# Editing a minibinder against a DUF6314 domain-containing protein

The target is a DUF6314 domain-containing protein from Aplanochytrium stocchinoi.

Target sequence: MGDVFKLKQSLFAVLKGQWRFSRRVFHIDGTPMGSVEDAVATFSSPKDSNLECSSSSPNAFASECFNKPKLLYREQGEMIMPNKDRTKLKFYREYLYKFSSDTEADVYFYQPGNESEHLKFFHHVGVNDEGINCTEHLCIADIYKVDMKFLSEEKLSMKWRVKGPQKDYAIETLMVKEKKSNSG

Starting binder sequence: MNKKEKKEILEEHVKFAEKQIKKAEKIIKNNDKEELKDLIEVLDALIFIAEDMGFGMEELAKYLFGKAPSAKKALKILKALKKFYKKMLKR

In silico complex, binder last:
Amino acid sequence: MGDVFKLKQSLFAVLKGQWRFSRRVFHIDGTPMGSVEDAVATFSSPKDSNLECSSSSPNAFASECFNKPKLLYREQGEMIMPNKDRTKLKFYREYLYKFSSDTEADVYFYQPGNESEHLKFFHHVGVNDEGINCTEHLCIADIYKVDMKFLSEEKLSMKWRVKGPQKDYAIETLMVKEKKSNSG
Amino acid sequence: MNKKEKKEILEEHVKFAEKQIKKAEKIIKNNDKEELKDLIEVLDALIFIAEDMGFGMEELAKYLFGKAPSAKKALKILKALKKFYKKMLKR
């Protein structure tokens, strides 16, 4: 067991806010698939938007969700494609994090207009003495496995491996939390 | 991100897929192996982005990355990508 950075706050509190990130995507043999130089991600309360408010009445659901704080994760940016022209293509991704404790969250794919399906589960994230334990995600025949590591309360490293019959590639993301403005 | 901003991103992807479809058609006509190699690298990245944005695209998950596709197979994949993004625009 190497040195593991231990959070001094709940996972919710550490994540909440705005982050900037870079990303590299590459086949396992090292061949580049694309990159992101500087993009933005936010973990924000769903109350600040129309996300969960489309429900007409709180009822029995509210009683079970009473102690489960939520954060909407949104990222957006431009991916530099591996073509000769290095074309930049915009992207976005949204997840909903539901926190069951100071150290545990379930992550869902977020689509606000799809009420009949509700949110599709992605994976679980847990923080313990040995680091961050993340469950794998199976998408059809492809296994998504992430190694998440807090380098500090303001730096988060995520290294995905996606492996299936047709593909074997890695995604490396470094997220750096933006500081509150406090000039004086 | 609002609905208008998402629509603009999706429209950008439709246009880029259309450009790659035209490139694939030229590759087929000219039997241009160097341009095919470049197209294949772009195709892997496009499939990555599509899966990242629209998780669960069964149609795309069927294509085999482990082999370099023929130009005709690449064209079929690009047409599927365009159809995917057009479908997302209707949501």

Every structure and binding effect described here is inferred by computation, not observed in an experiment.

## K6E and L64R

This mutant scores level with the starting design, which remains the working design. Binder position 6, in helix 1, gives up a salt bridge with target E94 but stays against Y92 and now hydrogen-bonds to it. Binder loop residue 64 keeps touching target Q166 and, as arginine, pairs with D142 while coming near the similarly charged K167. These gains and costs may cancel.

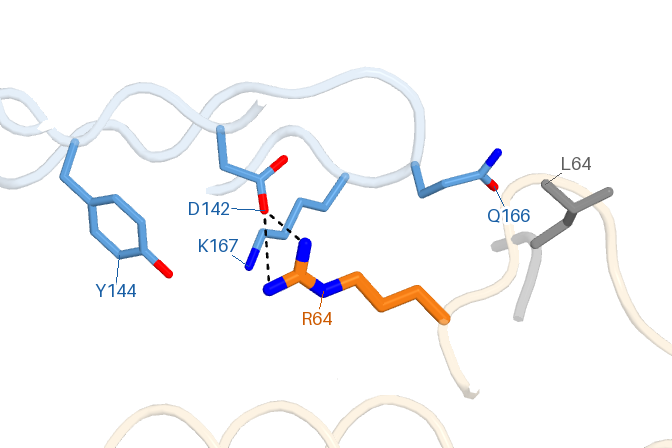
L64R beside target D142, Q166 and K167, with the old binder overlaid on the new pose, the old side chain gray, the new one orange and target residues blue. Throughout, dashed lines are the polar contacts of just the one model drawn; the text goes by what most predictions agree on, which may be fewer bonds.

## L10A and E12D

These helix 1 edits are predicted to be harmless, and neither is kept. Binder L10 only grazes target Y92, so alanine has little to lose. Binder E12 lies against target L89 and K90 and hydrogen-bonds to the K90 backbone, whereas the shorter aspartate hardly reaches either residue. That bond appears dispensable.

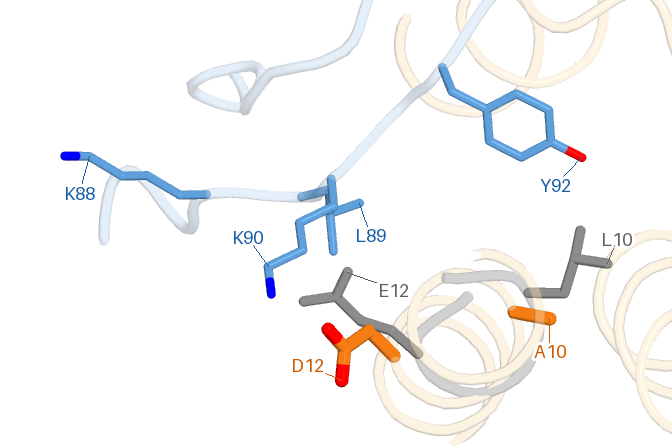
E12D and L10A near target L89, K90 and Y92.

## D38E and K90A

The pair is predicted to boost binding and becomes the working design. In helix 2, binder D38 forms a salt bridge with target K84. Glutamate, one carbon longer, instead rests against N83 and K84 and hydrogen-bonds to the K84 backbone. Binder E41 also gains contact with target P82, and binder I49 with L89.

The binder's own K90, in helix 4, has no lasting target contact before or after the edit. A better fit to the target loop is thus a plausible explanation, though D38E is not tested alone.

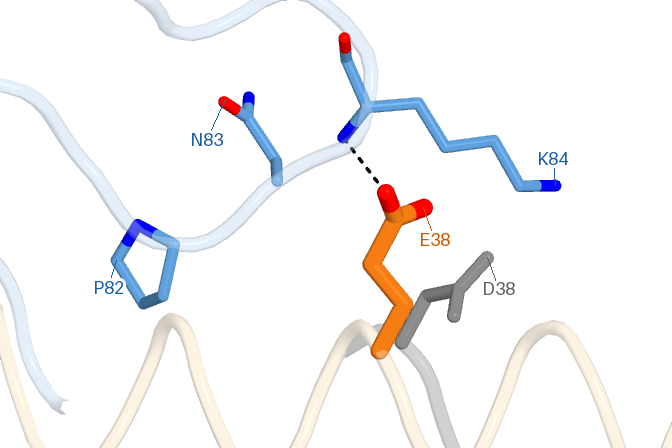
D38E at target P82, N83 and K84.

## F55Q and I77V

This mutant underperforms the working design in silico and is dropped. Binder loop residue 55 swaps a faint contact with target Y92 for an equally faint one with Q111, and binder position 77, in helix 4, stays off the interface. Binder I49 loses target L89, but the contacts explain little. Removing hydrophobic bulk might disturb the binder's own core.

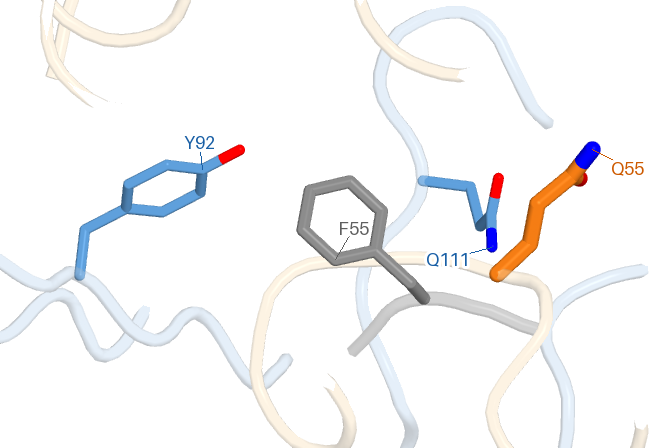
F55Q with target Y92 and Q111.

## E35D and A61R

Both edits together are predicted to be tolerated, leaving the working design unchanged. Shortening binder E35 in helix 2 removes its salt bridge with target K84. In helix 3, binder A61 only brushes target I140, while arginine lies against it and pairs with D142. As with L64R, reaching D142 also puts the positive charge near target K167, which may offset the benefit.

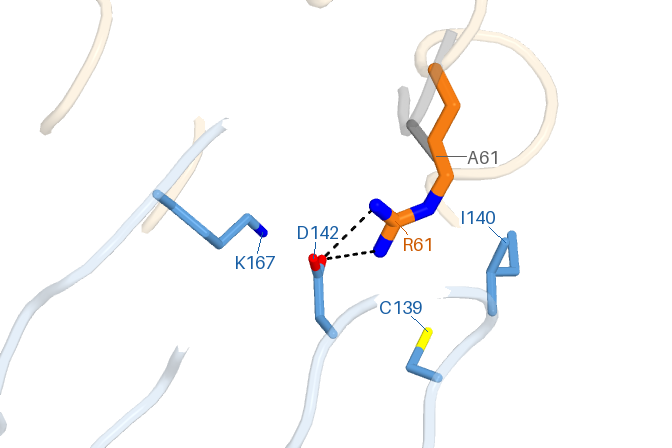
A61R near target I140, D142 and K167.

## K6F and E38Q

The mutant scores below the working design and is set aside. Phenylalanine at binder position 6 keeps neither the lysine's contact with target Y92 nor its salt bridge with E94, and binder I9 loses Y92 too. Glutamine at binder position 38 only skims the target loop, without the bond to the K84 backbone. Either loss could matter, although the K6E mutant suggests that the E94 salt bridge is replaceable.

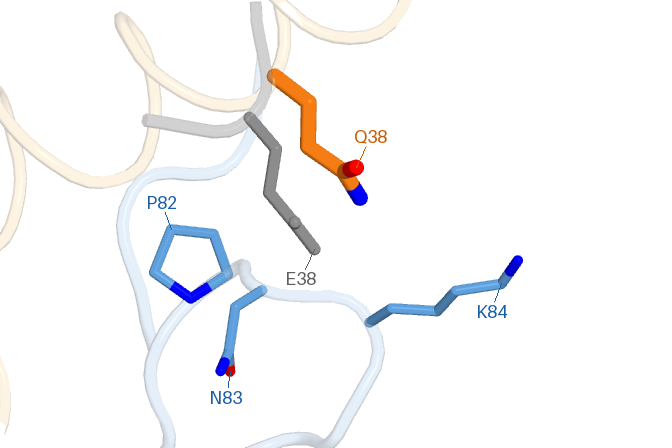
E38Q beside target P82, N83 and K84.

## I9Q and M53I

These edits are predicted to diminish binding sharply and are discarded. In helix 1, glutamine at binder position 9 retains the contacts with target K90 and Y92 and adds F91, but brings a polar amide against aromatic residues. In helix 2, binder M53 lies against target F91 and Y92, and isoleucine loses both. The branched side chain probably lacks methionine's reach, though both edits may contribute.

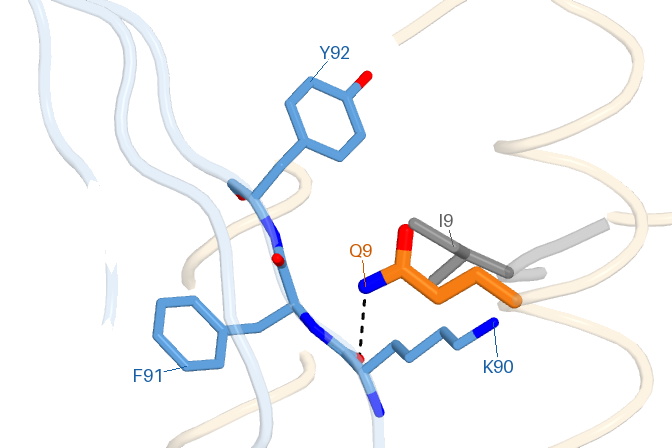
I9Q against target K90, F91 and Y92.

## I9L and E38V

Here the score falls far below that of the working design, so neither edit stays. Leucine at binder position 9 remains hydrophobic and touches target K90, F91 and Y92. Valine at binder position 38 keeps only target N83, and its side chain cannot hydrogen-bond to the K84 backbone. That loss echoes E38Q, but a poorer fit of leucine cannot be excluded.

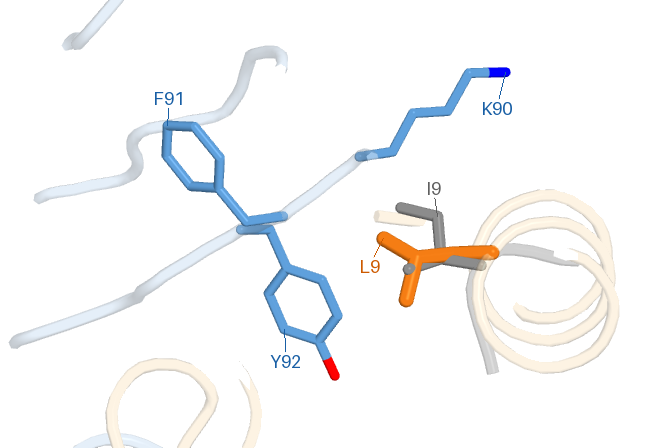
I9L against target K90, F91 and Y92.

## H13K and E58K

The two lysines are predicted to be very damaging and are not kept. Binder position 13, in helix 1, still hydrogen-bonds to the backbone of target K90 but loses the histidine's contact with L89. Binder position 58, in helix 3, leaves target I140, and binder M53 loses F91. Besides this lost packing, extra positive charge may be unwelcome on a target surface bearing several lysines.

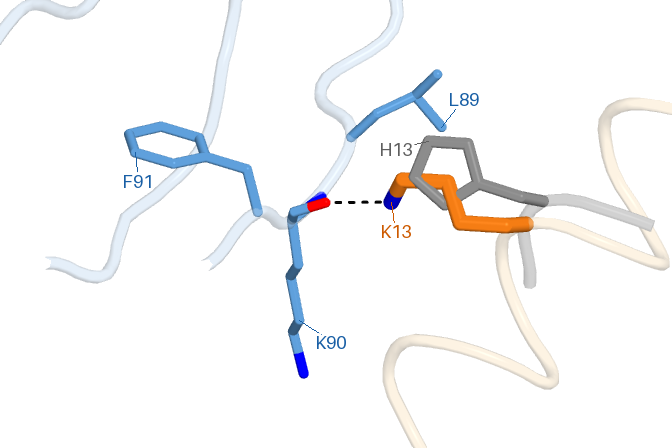
H13K near target L89, K90 and F91.

## F48M and M53E

This helix 2 pair is predicted to be harmful, and the working design stands. Binder F48 covers a hydrophobic patch of target V25, M79, Y169 and I171. Methionine keeps V25 and Y169 and adds M33, but loses M79 and I171, suggesting that a broad ring fills the site better. Glutamate at binder position 53 touches target Y92 and hydrogen-bonds to its backbone, yet gives up F91.

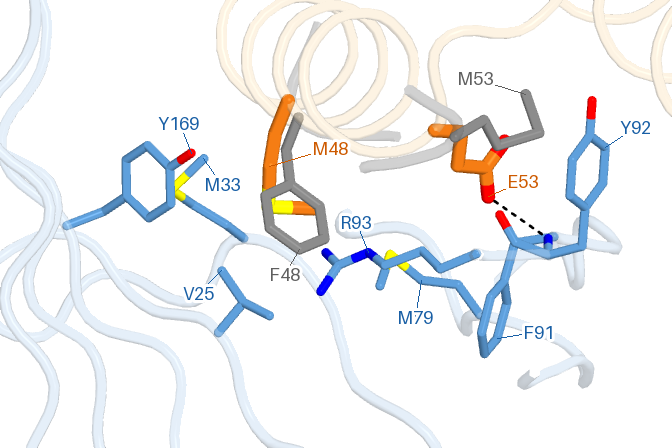
F48M and M53E among target V25, M33, M79, F91, Y92 and Y169.

## E12T and I49T

In silico, this mutant performs about like the working design and is not adopted. Threonine at binder position 12 loses the bond to the target K90 backbone, again without evident cost. More surprisingly, binder position 49 in helix 2 trades its packing with target M79, M81 and L89 for marginal contact with M79 and F91. New contacts from binder M1 to target E94 and binder F48 to target M33 may compensate.

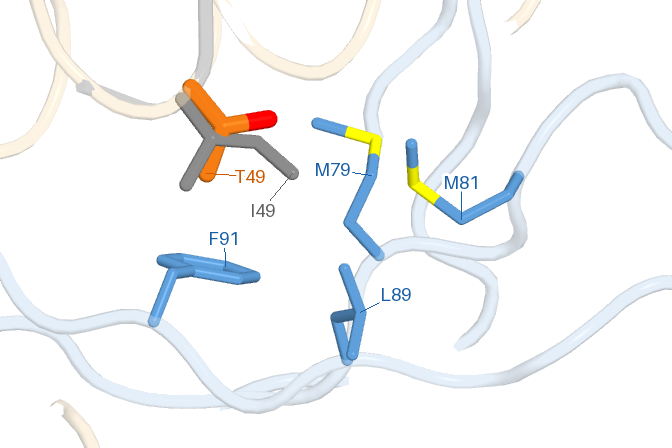
I49T near target M79, M81, L89 and F91.

## F16V and D52E

The mutant underperforms by a wide margin in silico and is dropped. In helix 1, binder F16 spans target T87 and L89, while the smaller valine reaches only L89. In helix 2, glutamate at binder position 52 avoids the aspartate's proximity to target E75 and forms a salt bridge with R93, which looks favorable. However, binder E35, A45 and I49 lose target K84, P82 and M81, respectively. Removing the ring may unsettle the fit along that loop.

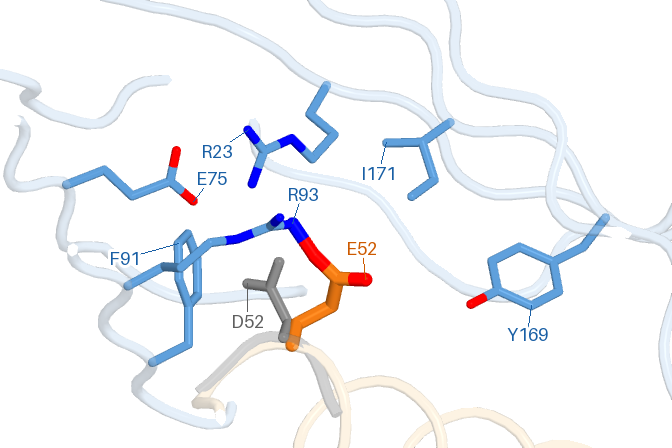
D52E near target E75 and R93.

## I9S and M53L

These edits score below the working design and are left behind. Serine at binder position 9 hydrogen-bonds to the backbone of target K90 but gives up isoleucine's packing with K90 and Y92. Leucine at binder position 53 loses target F91 and Y92, just as isoleucine does, so hydrophobicity alone seems insufficient there. Binder F65 gains target M33 and Y169 without rescuing the result.

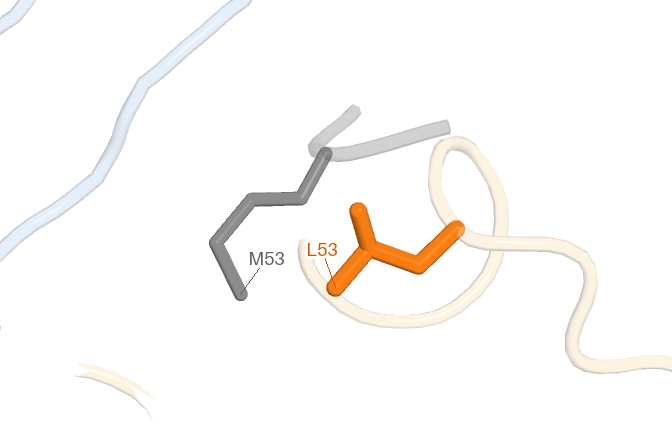
M53L with the old binder overlaid on the new pose and no target residue near enough to be drawn.

## N30T and I49M

This combination is predicted to be advantageous and becomes the working design. Binder position 30, in helix 1, has no persistent target contact as either residue. Methionine at binder position 49 keeps target M79, M81 and L89 and extends to F91. Its flexible chain plausibly fills this hydrophobic pocket more fully. Since the I49T mutant is tolerated, the pocket may offer a bonus without being essential, and N30T could also contribute.

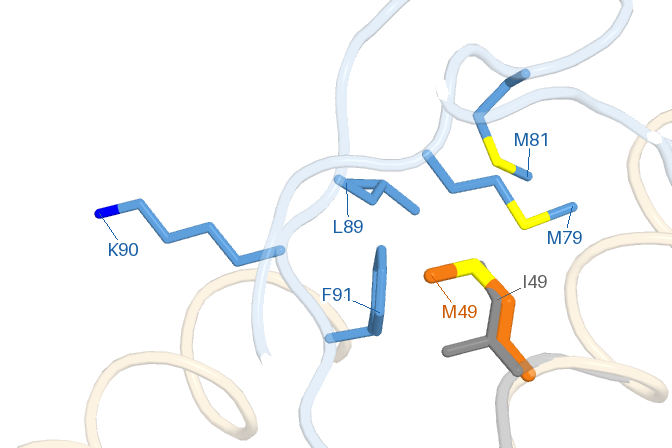
I49M among target M79, M81, L89 and F91.

## H13Q and F55Q

Predicted binding diminishes with this pair, so it is not carried forward. Glutamine at binder position 13 preserves both the contact with target L89 and the bond to the K90 backbone, while binder Q55 only brushes target K120. The losses lie elsewhere, as binder E41, V42 and M53 let go of target T31, P82 and F91, respectively. Both mutants containing F55Q fare worse, hinting at a structural role for the phenylalanine.

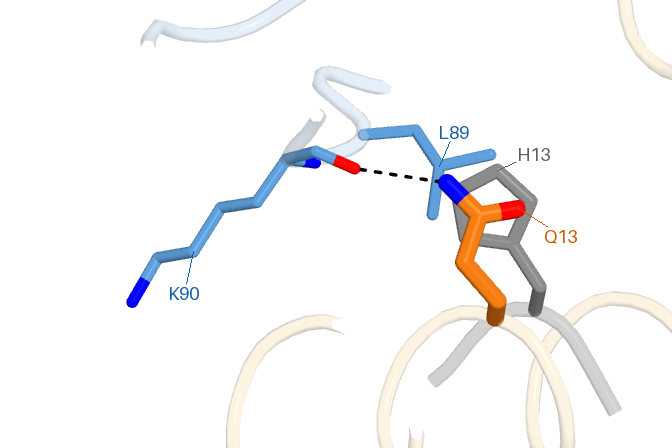
H13Q beside target L89 and K90.

## D52E and G56N

The mutant outperforms the working design in silico, and both edits are kept. Here binder D52 has a salt bridge with target R93 but sits near the negative E75. Glutamate shows neither interaction, and its backbone hydrogen-bonds to R93. Binder loop residue 56 makes no lasting target contact either way.

Relief of repulsion may help, as might a change in the binder's loop. The result also points toward F16V as the liability in the earlier D52E mutant, although the backgrounds differ.

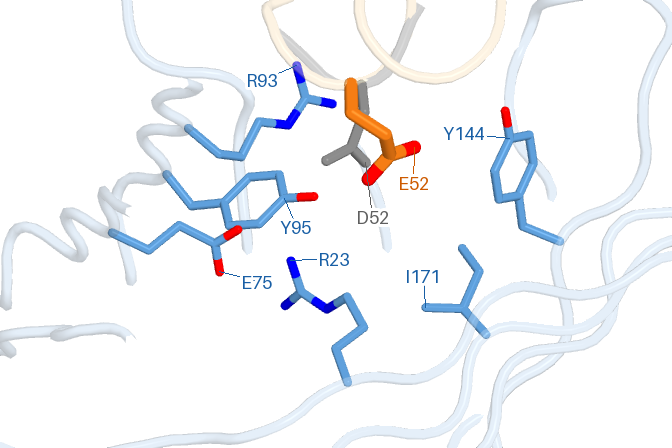
D52E with target E75, R93 and Y144.

## The final design and what the target favors

The best design carries N30T, D38E, I49M, D52E, G56N and K90A. It scores far above the start, with a confidently predicted interface.

Final binder sequence: MNKKEKKEILEEHVKFAEKQIKKAEKIIKTNDKEELKELIEVLDALIFMAEEMGFNMEELAKYLFGKAPSAKKALKILKALKKFYKKMLAR

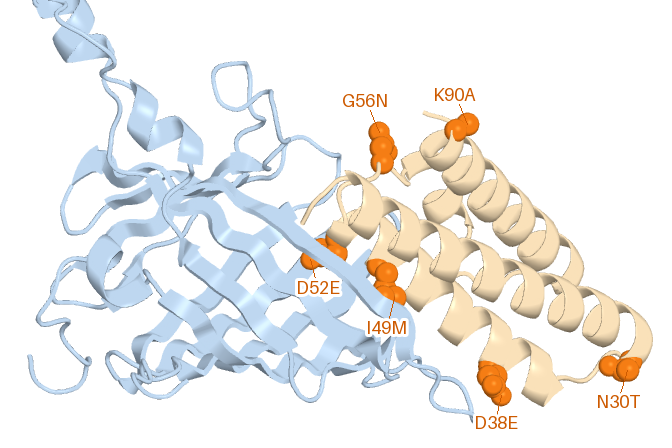
The final complex, with the target pale blue, the binder pale orange and side chains that differ from the start shown as orange spheres.

The predictions favor a hydrophobic center on binder helix 2, though paired edits leave each residue's share uncertain. That means an aromatic F48 over target V25, M33, M79, Y169 and I171, a flexible M49 among M79, M81, L89 and F91, and an unbranched M53 reaching F91 and Y92. On helix 1, they favor keeping I9 against target K90, F91 and Y92, H13 at L89 and the K90 backbone, and the F16 ring against M81, T87 and L89.

Around that center, the modelled preference is for glutamate at binder position 38, bonding to the target K84 backbone, and at position 52, beside target R93. Binder position 12 is permissive, and arginines reaching target D142 bring no net predicted gain. The predictions argue against shrinking F16, replacing I9, F48, M53 or F55, losing E38's hydrogen bond, or placing lysines at both 13 and 58.